# Designing a minibinder for a Roadblock/LC7 domain protein

The target is a Roadblock/LC7 domain-containing protein from the DPANN group. Its binding site poses a mixed chemical problem. One helix offers a greasy strip (L93, Y96, V97) ending in the acidic E100. Beside it, a strand running from E105 to A111 has backbone groups free to pair. Beyond lie K110 and W115, then a patch around H133, L134, T136 and L139. A binder must cover grease, match charges and satisfy the strand's backbone together.

Target sequence: MGVRQFIGNALRGFAQTVLDMDDTRVPQEHLVALQDLLARQAFNQAPSDLKELVEGLRRKHIVDSISISQTNGSLLASSTGNGASEVITASALFNYVQSEIPKSEVVLIKASPSWNMLFKYNSKIFIIKAPMHLTTIELRAISNEVEEFLIRAKKEADAPAKG

The starting binder has 76 residues. Its strand 4 pairs with the target strand, helix 2 lies along the target helix, and helix 1 reaches K110 and W115.

Starting binder sequence: MELRFYDPDDPPPDLEEFEAARATYRPGAVVLVDPATGRVTVYYKEYRPAAERIYRRAREIFGDDLEGLVIDFLAD

Computed backbone of the complex, before any changes:
Amino acid sequence: MGVRQFIGNALRGFAQTVLDMDDTRVPQEHLVALQDLLARQAFNQAPSDLKELVEGLRRKHIVDSISISQTNGSLLASSTGNGASEVITASALFNYVQSEIPKSEVVLIKASPSWNMLFKYNSKIFIIKAPMHLTTIELRAISNEVEEFLIRAKKEADAPAKG
Amino acid sequence: MELRFYDPDDPPPDLEEFEAARATYRPGAVVLVDPATGRVTVYYKEYRPAAERIYRRAREIFGDDLEGLVIDFLAD
């Protein structure tokens, strides 16, 4: 229990950095700190914990898959084993939509038999597949739970170092 | 809020499903539907050229499985 809380708290620092930054900002300020925390033995589970969070969200919201990428298409987490190829294609499409309609926030794509729901939240692109479309409330609930996880991980990473 | 642009005499098959999806979003949503007849419906006429380019890009990715799109955006 204490080890899980320590790991969860360190992931909050990663979460805050990932949540607050555009890819064009300077992720270096927090990425180095997050990489250092993740490199510790207690944080070998950090990528698995984020993947476990995303898999839990998939089950909780009864969707087929959830993947999260940086805006450049780099995979951050996925509930699937082939998430890297999915996020490259989906992020490219979402970025193209924004290039044509700059204020685009959500793209819903019905490609039989699934709805593909793409949106950007705090400099990350969420890609959600489901047999039925989700509402904006449900999409925000998913992104909020990811944000809350990342915020908690940030607070834990900051608390021990700062006293 | 812009008017919807579709042909009421030949509506795309799943339009009600896409309207239901749009109704859960802000009034500024753009709806792109590729009915079985290959027609694209755009609710905001000023976005028609962009919507057609977006549709072509999505069709390259999803092929014949693509039935339509909804794009939600900030109008203001």

Everything said here about structure or binding is computed, not measured. Each variant is compared with the parent, the best design so far.

1. The first variant carries F18Y/I61L/E67R. In helix 1, F18 packs against target K110 and W115; in helix 2, I61 covers T89 and L93; in strand 4, E67 pairs with K110 through backbone and salt bridge, and also bonds to S112. The variant is a poorer predicted binder, so the parent stays. Y18 loses its contacts, L61 keeps its own, and R67 retains only the backbone bond and packing on K110. Arginine beside lysine probably repels where glutamate attracted.

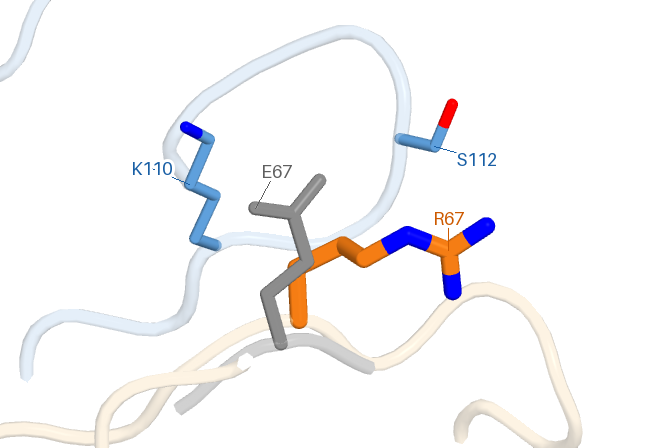
Close-up of E67R near target K110 and S112, with the old side chain gray, the new one orange and the target's residues blue. In every panel, a dashed line is a polar contact in that particular model; the text follows the consensus of the predictions, so the two can differ.

2. Next come T24A/F73R/L74A. T24, in helix 1, makes a backbone hydrogen bond to T136. Near the end of the chain, F73 packs on I101 and K103, while L74 bonds to K103 through its backbone and leans on E105. The model sees practically no change, and the parent is kept. A24 has only marginal contact with H133 and T136, R73 bonds to the backbone of P102, and A74 keeps its backbone bond. Arginine's new polar contact may offset the lost aromatic packing.

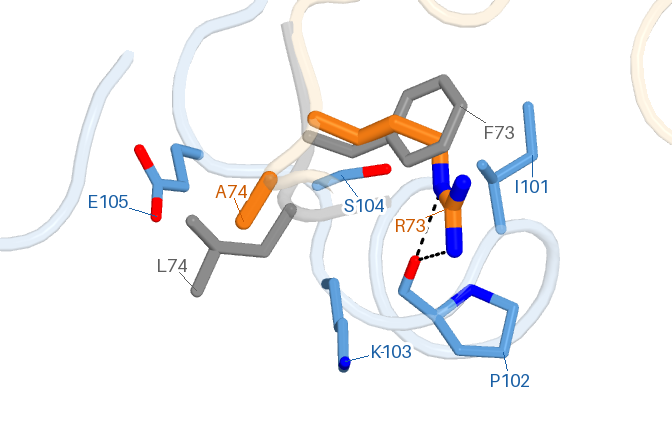
Close-up of F73R and L74A near target I101, P102, K103, S104 and E105.

3. This variant combines I54E/F62Y/D76T. I54, in helix 2, sits among Y96, V97, E100 and I101; F62, in the same helix, packs on I109, A111 and N116; D76, in the tail, lies at the edge of K103. By the model, the variant is less likely to bind, and the parent remains. E54 now sits close to E100, Y62 loses N116, and T76 changes little. R26 also loses its salt bridge with E105. A buried negative charge near another is a likely penalty.

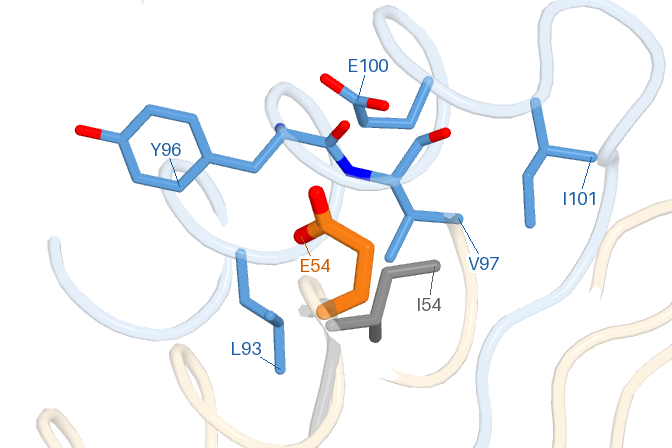
Close-up of I54E near target L93, Y96, V97, E100 and I101.

4. The mutations are A20Y/F62M/L66K. A20, in helix 1, lies at the fringe of H133; F62 fills the space by I109, A111 and N116; L66, in a loop, grazes I109, K110 and A111. The modelled interface deteriorates sharply, leaving the parent in place. Y20 gains packing on H133, but M62 touches only T89 and I109, K66 has no steady contact, and F18 loses K110 and W115. Lysine near K110 is plausibly unwelcome, since both are positive.

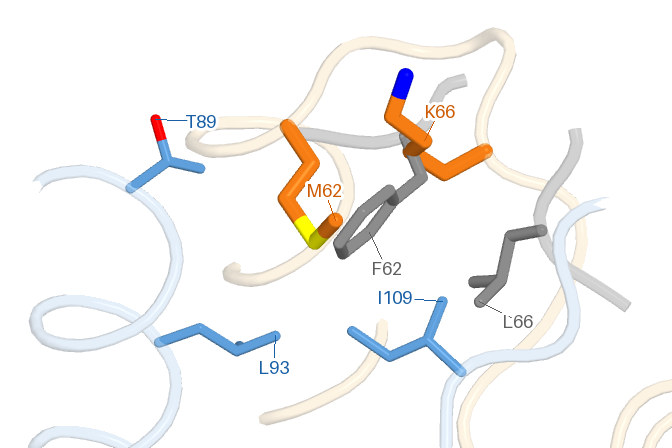
Close-up of F62M and L66K, with the old binder laid onto the new pose, near target T89, L93 and I109.

5. Here Y25R/Y47S/A50G are tried. Y25, in helix 1, packs on V106, L108, T136 and L139, and its side chain bonds to the backbone of L134. Y47, in a loop, packs on I101, and A50, in helix 2, on E100. The result is a poorer predicted binder; the parent holds. The pose shifts, R25 has no steady contact, and S47 and G50 keep only weak ones. A charged arginine probably suits the greasy part of Y25's pocket poorly.

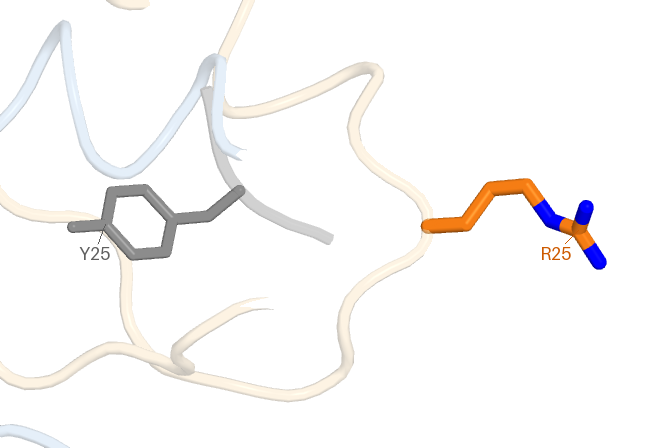
Close-up of Y25R, with the old binder laid onto the new pose and no target residue close enough to be drawn.

6. E17Q/I54M/L69M follow. E17, in helix 1, forms a salt bridge with K110 and both bonds to and packs on W115. I54 sits in its greasy site, and L69, in strand 4, packs on I109. The modelled interface deteriorates, and the parent is retained. Q17 loses all steady contact, whereas M54 and M69 touch the same residues as before. Neutral glutamine cannot form the salt bridge, a likely part of the loss.

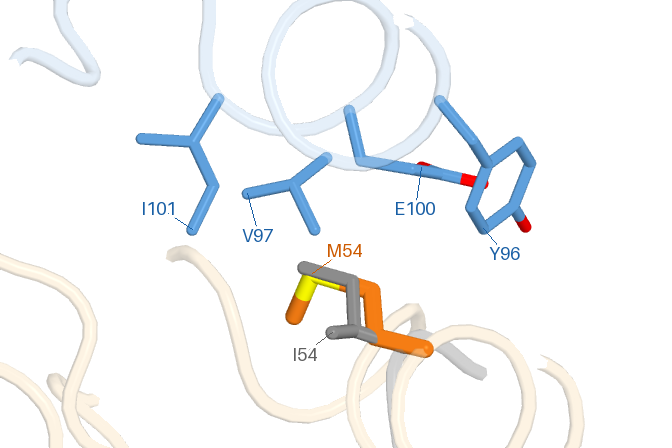
Close-up of I54M near target Y96, V97, E100 and I101.

7. The set is A20E/Y47H/L66Q: A20 at the fringe of H133, Y47 against I101, and L66 grazing I109, K110 and A111. The model rates this variant less likely to bind, so the parent carries on. E20 stays marginal, H47 still packs on I101, and Q66 now packs on I109, while I71 loses V97. These modest changes do not clearly explain the drop.

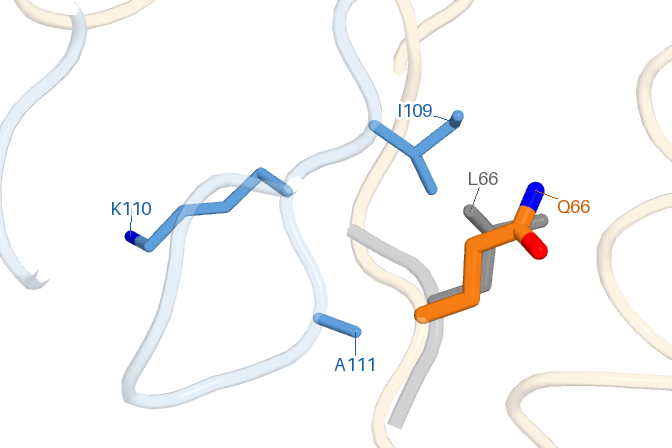
Close-up of L66Q near target I109, K110 and A111.

8. Y25W/L69M/F73L alter the tyrosine that spans V106, L108, L134, T136 and L139, the leucine on I109, and the phenylalanine on I101 and K103. As a predicted binder, the variant is level with the parent, which stays. W25 makes no steady contact, M69 still packs on I109, and L73 keeps only K103. E17 also loses W115. The contacts alone would suggest a loss, and they do not explain the even result.

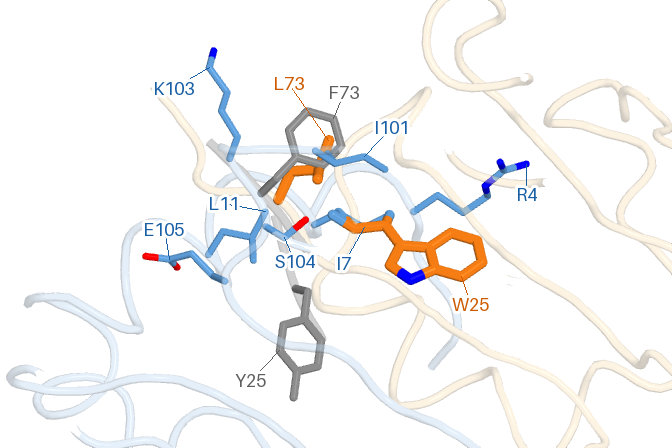
Close-up of Y25W and F73L, with the old binder laid onto the new pose, near target residues including I101, K103 and E105.

9. Now E17Q/L66V/G68L. E17 holds K110 and W115, L66 grazes the strand near K110, and G68, in strand 4, pairs with K110 through its backbone. This is a poorer predicted binder, and the parent is unchanged. Q17 again has no steady contact. V66 packs on I109, and L68 keeps the backbone bond while adding W115, yet F18 loses both K110 and W115. Losing the charge opposite K110 is a plausible cost that the new greasy contacts do not repay.

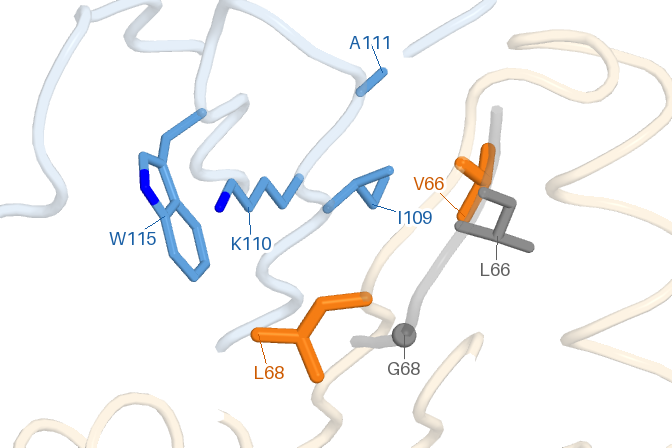
Close-up of G68L and L66V, with the old binder laid onto the new pose, near target I109, K110, A111 and W115.

10. I54N/D65S/D72E come together. I54 packs on Y96, V97, E100 and I101; D65, in a loop, packs on A111 and pairs with the backbone of S112; D72, in strand 4, pairs with the backbones of E105 and V106, its charge close to that of E105. By the model, the variant is much less likely to bind, and the parent survives. N54 loses I101, S65 keeps its contacts, and E72 adds a hydrogen bond to T136. Polar asparagine is probably a poor match for I54's greasy surroundings.

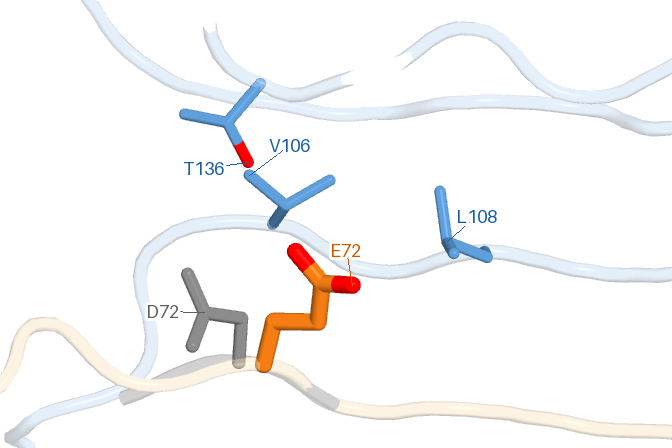
Close-up of D72E near target V106, L108 and T136.

11. L69P/D72A/F73R change the leucine on I109, the aspartate paired with E105 and V106, and the phenylalanine on I101 and K103. The model finds no real difference, so the parent is not replaced. The pose shifts: P69 and A72 touch little, while R73 pairs with the backbones of E105 and V106 and bonds to T136. E17 loses K110 and W115. The new polar bonds may balance these losses.

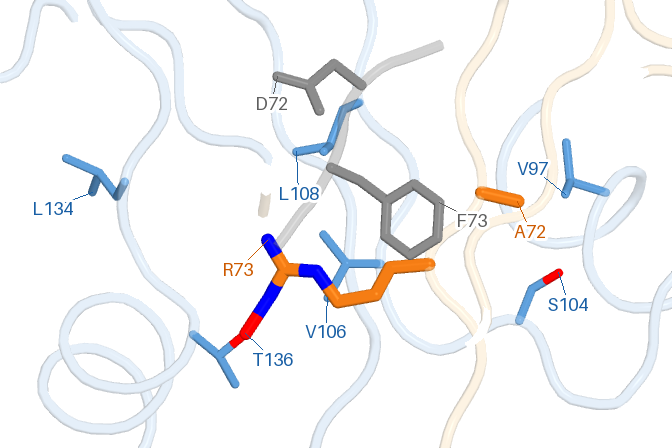
Close-up of F73R and D72A, with the old binder laid onto the new pose, near target residues including V106, L108 and T136.

12. E67W/I71Y/D72L all fall in strand 4. E67 bonds to K110 and S112, I71 packs on V97, and D72 pairs with E105 and V106. The variant proves a poorer predicted binder, and the parent stands. W67 keeps its backbone bond and packing but not the salt bridge; Y71 and L72 make only slight contacts, and D72's backbone bonds are gone. Lost charge pairing and backbone bonding are likely contributors.

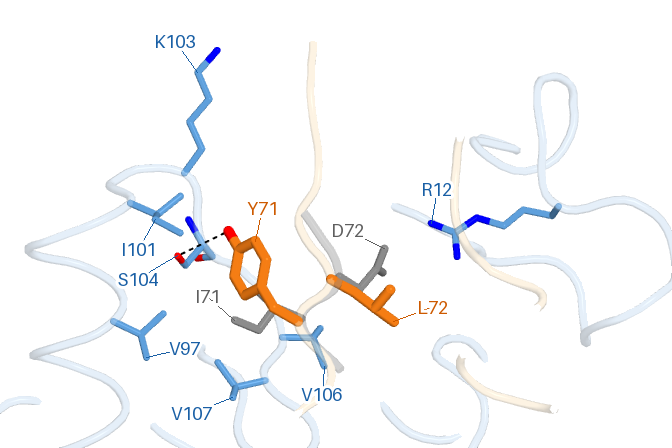
Close-up of I71Y and D72L, with the old binder laid onto the new pose, near target residues including V97, V106 and V107.

13. L15H/L69I/D72S are next. L15, in a loop, has no steady target contact; L69 packs on I109; D72 pairs with the backbones of E105 and V106, with its negative charge near E105. The modelled interface improves, and this variant becomes the new parent. H15 still touches nothing steadily, I69 sits lightly against V107, L108 and I109, and S72 keeps both backbone bonds. I71 gains S104 and L74 gains V106, though R26 loses its salt bridge with E105. Removing like charge beside E105 may help, but the mutations are not separated.

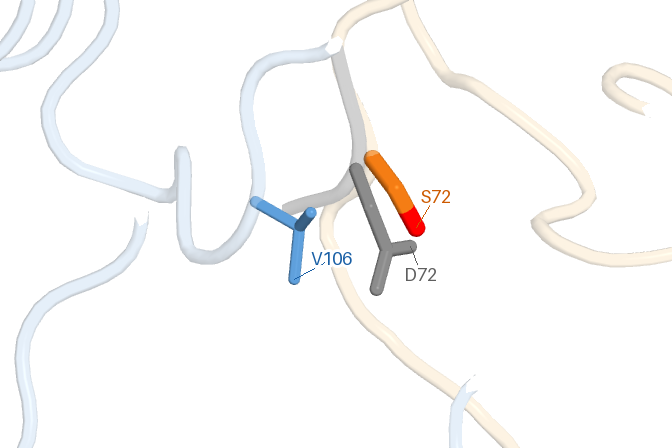
Close-up of D72S near target V106.

14. On the new parent, Y25S/G68A/D76E are tried. Y25 fills its pocket between V106 and L139, G68 pairs with K110 through its backbone, and D76 has no steady contact. The variant is a far poorer predicted binder, and the parent is kept. S25 loses every steady contact, A68 keeps the backbone bond, and E76 remains free. E16 gains a salt bridge with K110, but E17 loses W115. Serine is probably too small and polar to replace tyrosine's packing.

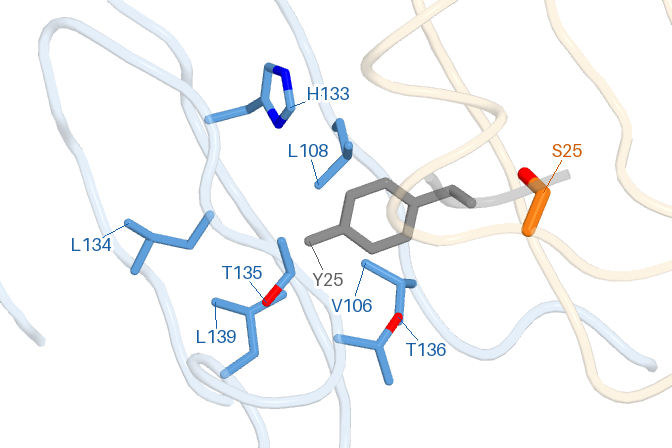
Close-up of Y25S near target residues including V106, L108, L134, T136 and L139.

15. F62I/G68E/F73M affect the phenylalanine on I109, A111 and N116, the glycine paired with K110, and the phenylalanine now on I101, K103 and S104. The modelled interface deteriorates badly, and the parent remains. I62 keeps only I109, E68 retains its backbone bond and packs on W115, and M73 loses S104. E17 loses both K110 and W115. Isoleucine, smaller and without a ring, likely fills F62's site less well.

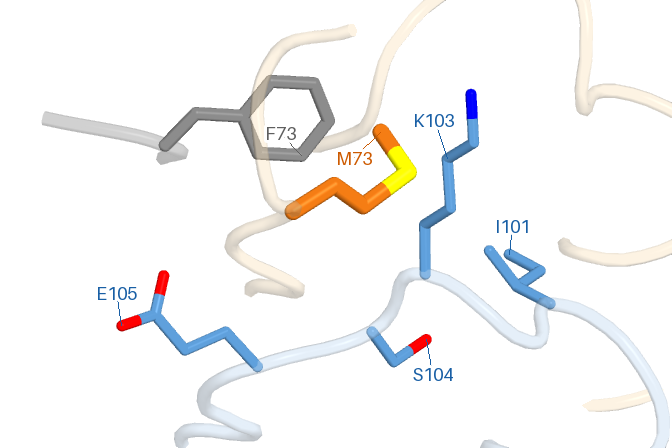
Close-up of F73M, with the old binder laid onto the new pose, near target I101, K103, S104 and E105.

16. A21G/I54V/L74M are combined. A21, in helix 1, packs on H133 and makes a backbone hydrogen bond to it; I54 sits between Y96 and I101; L74 now packs on E105, V106 and T136. By the model, binding becomes much less likely, so the parent persists. The pose shifts, G21 only brushes W115, V54 keeps V97 and E100 alone, and M74 trades V106 and T136 for a backbone bond to K103. Valine's smaller side chain probably covers less of the greasy strip.

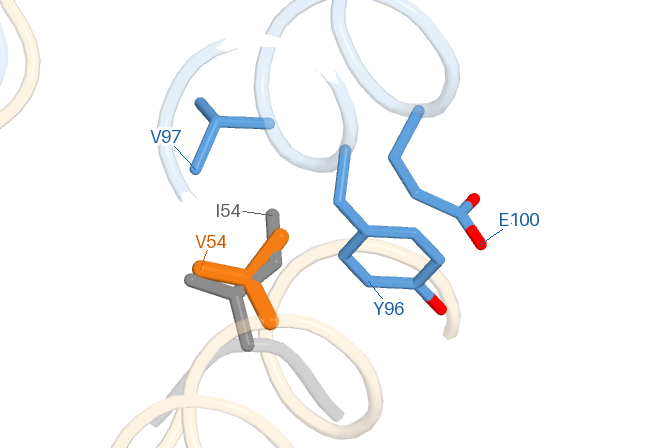
Close-up of I54V, with the old binder laid onto the new pose, near target Y96, V97 and E100.

17. With E17V/Y47W/R57Y, the positions are E17 at K110 and W115, Y47 on I101, and R57, in helix 2, on L93 and Y96. The variant is a poorer predicted binder, and the parent is retained. V17 has no steady contact, while W47 and Y57 keep their neighbors. The pose shifts, and Y25 loses V106 and L108. Valine cannot offer the charge that K110 attracts, a likely share of the cost.

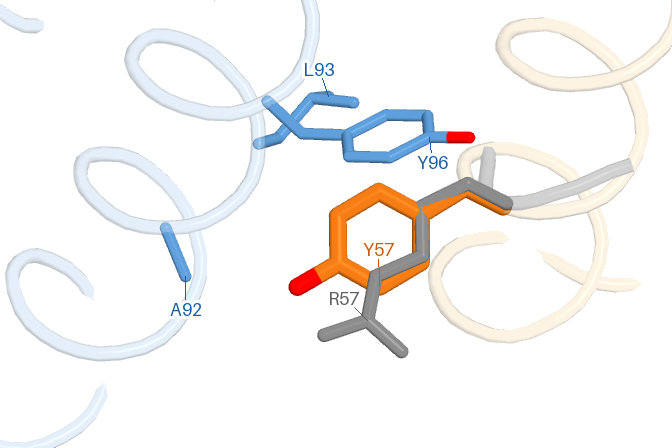
Close-up of R57Y near target A92, L93 and Y96.

18. F5L/R48A/L74E include two residues without steady target contact, F5 in strand 1 and R48 in helix 2, plus L74 on E105, V106 and T136. The modelled interface improves, and this variant becomes the parent. L5 and A48 still touch nothing steadily, and E74 only skims E105. The contacts do not explain the gain: glutamate gives up packing and sits near a like charge.

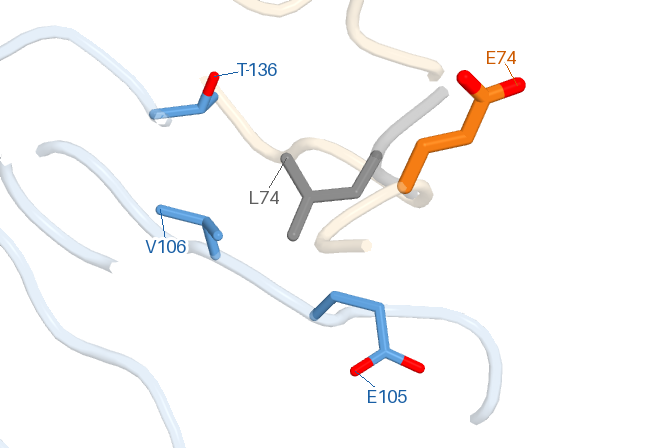
Close-up of L74E near target E105, V106 and T136.

The overall best is this last variant, carrying F5L/L15H/R48A/L69I/D72S/L74E relative to the start. It is a far better predicted binder than the starting design.

Final binder sequence: MELRLYDPDDPPPDHEEFEAARATYRPGAVVLVDPATGRVTVYYKEYAPAAERIYRRAREIFGDDLEGIVISFEAD

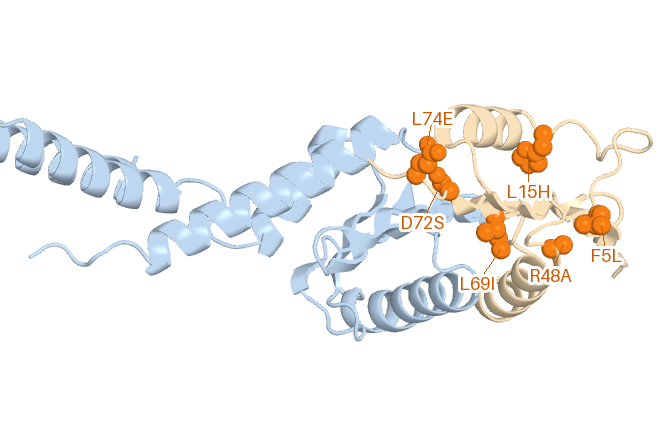
The whole final complex, with the target pale blue, the binder pale orange and the side chains that differ from the start shown as orange spheres.

**What this target wants from a binder**

The predictions favor an acid at 17, opposite K110 and W115: glutamine and valine both accompany losses. Glutamate at 67 also suits K110; arginine and tryptophan fare worse there. Position 54 favors isoleucine against the target helix, since every replacement tried, greasy or polar, comes with a decline. Position 62 favors phenylalanine against I109, A111 and N116.

Tyrosine at 25 looks useful, with arginine and serine in poorer variants, but tryptophan breaks even. At 68, glycine is the safest choice. At 72, serine appears in an improved variant, alanine in an even one, and leucine and glutamate in poorer ones; keeping the backbone pairing without extra negative charge is a reasonable guess. Positions 73 and 74 tolerate some change, though methionine at either accompanies a large loss.

Avoid positive charge facing K110, acid facing E100, and trimming the greasy contacts of helix 2. Because mutations always arrive in groups, these are leanings rather than isolated effects.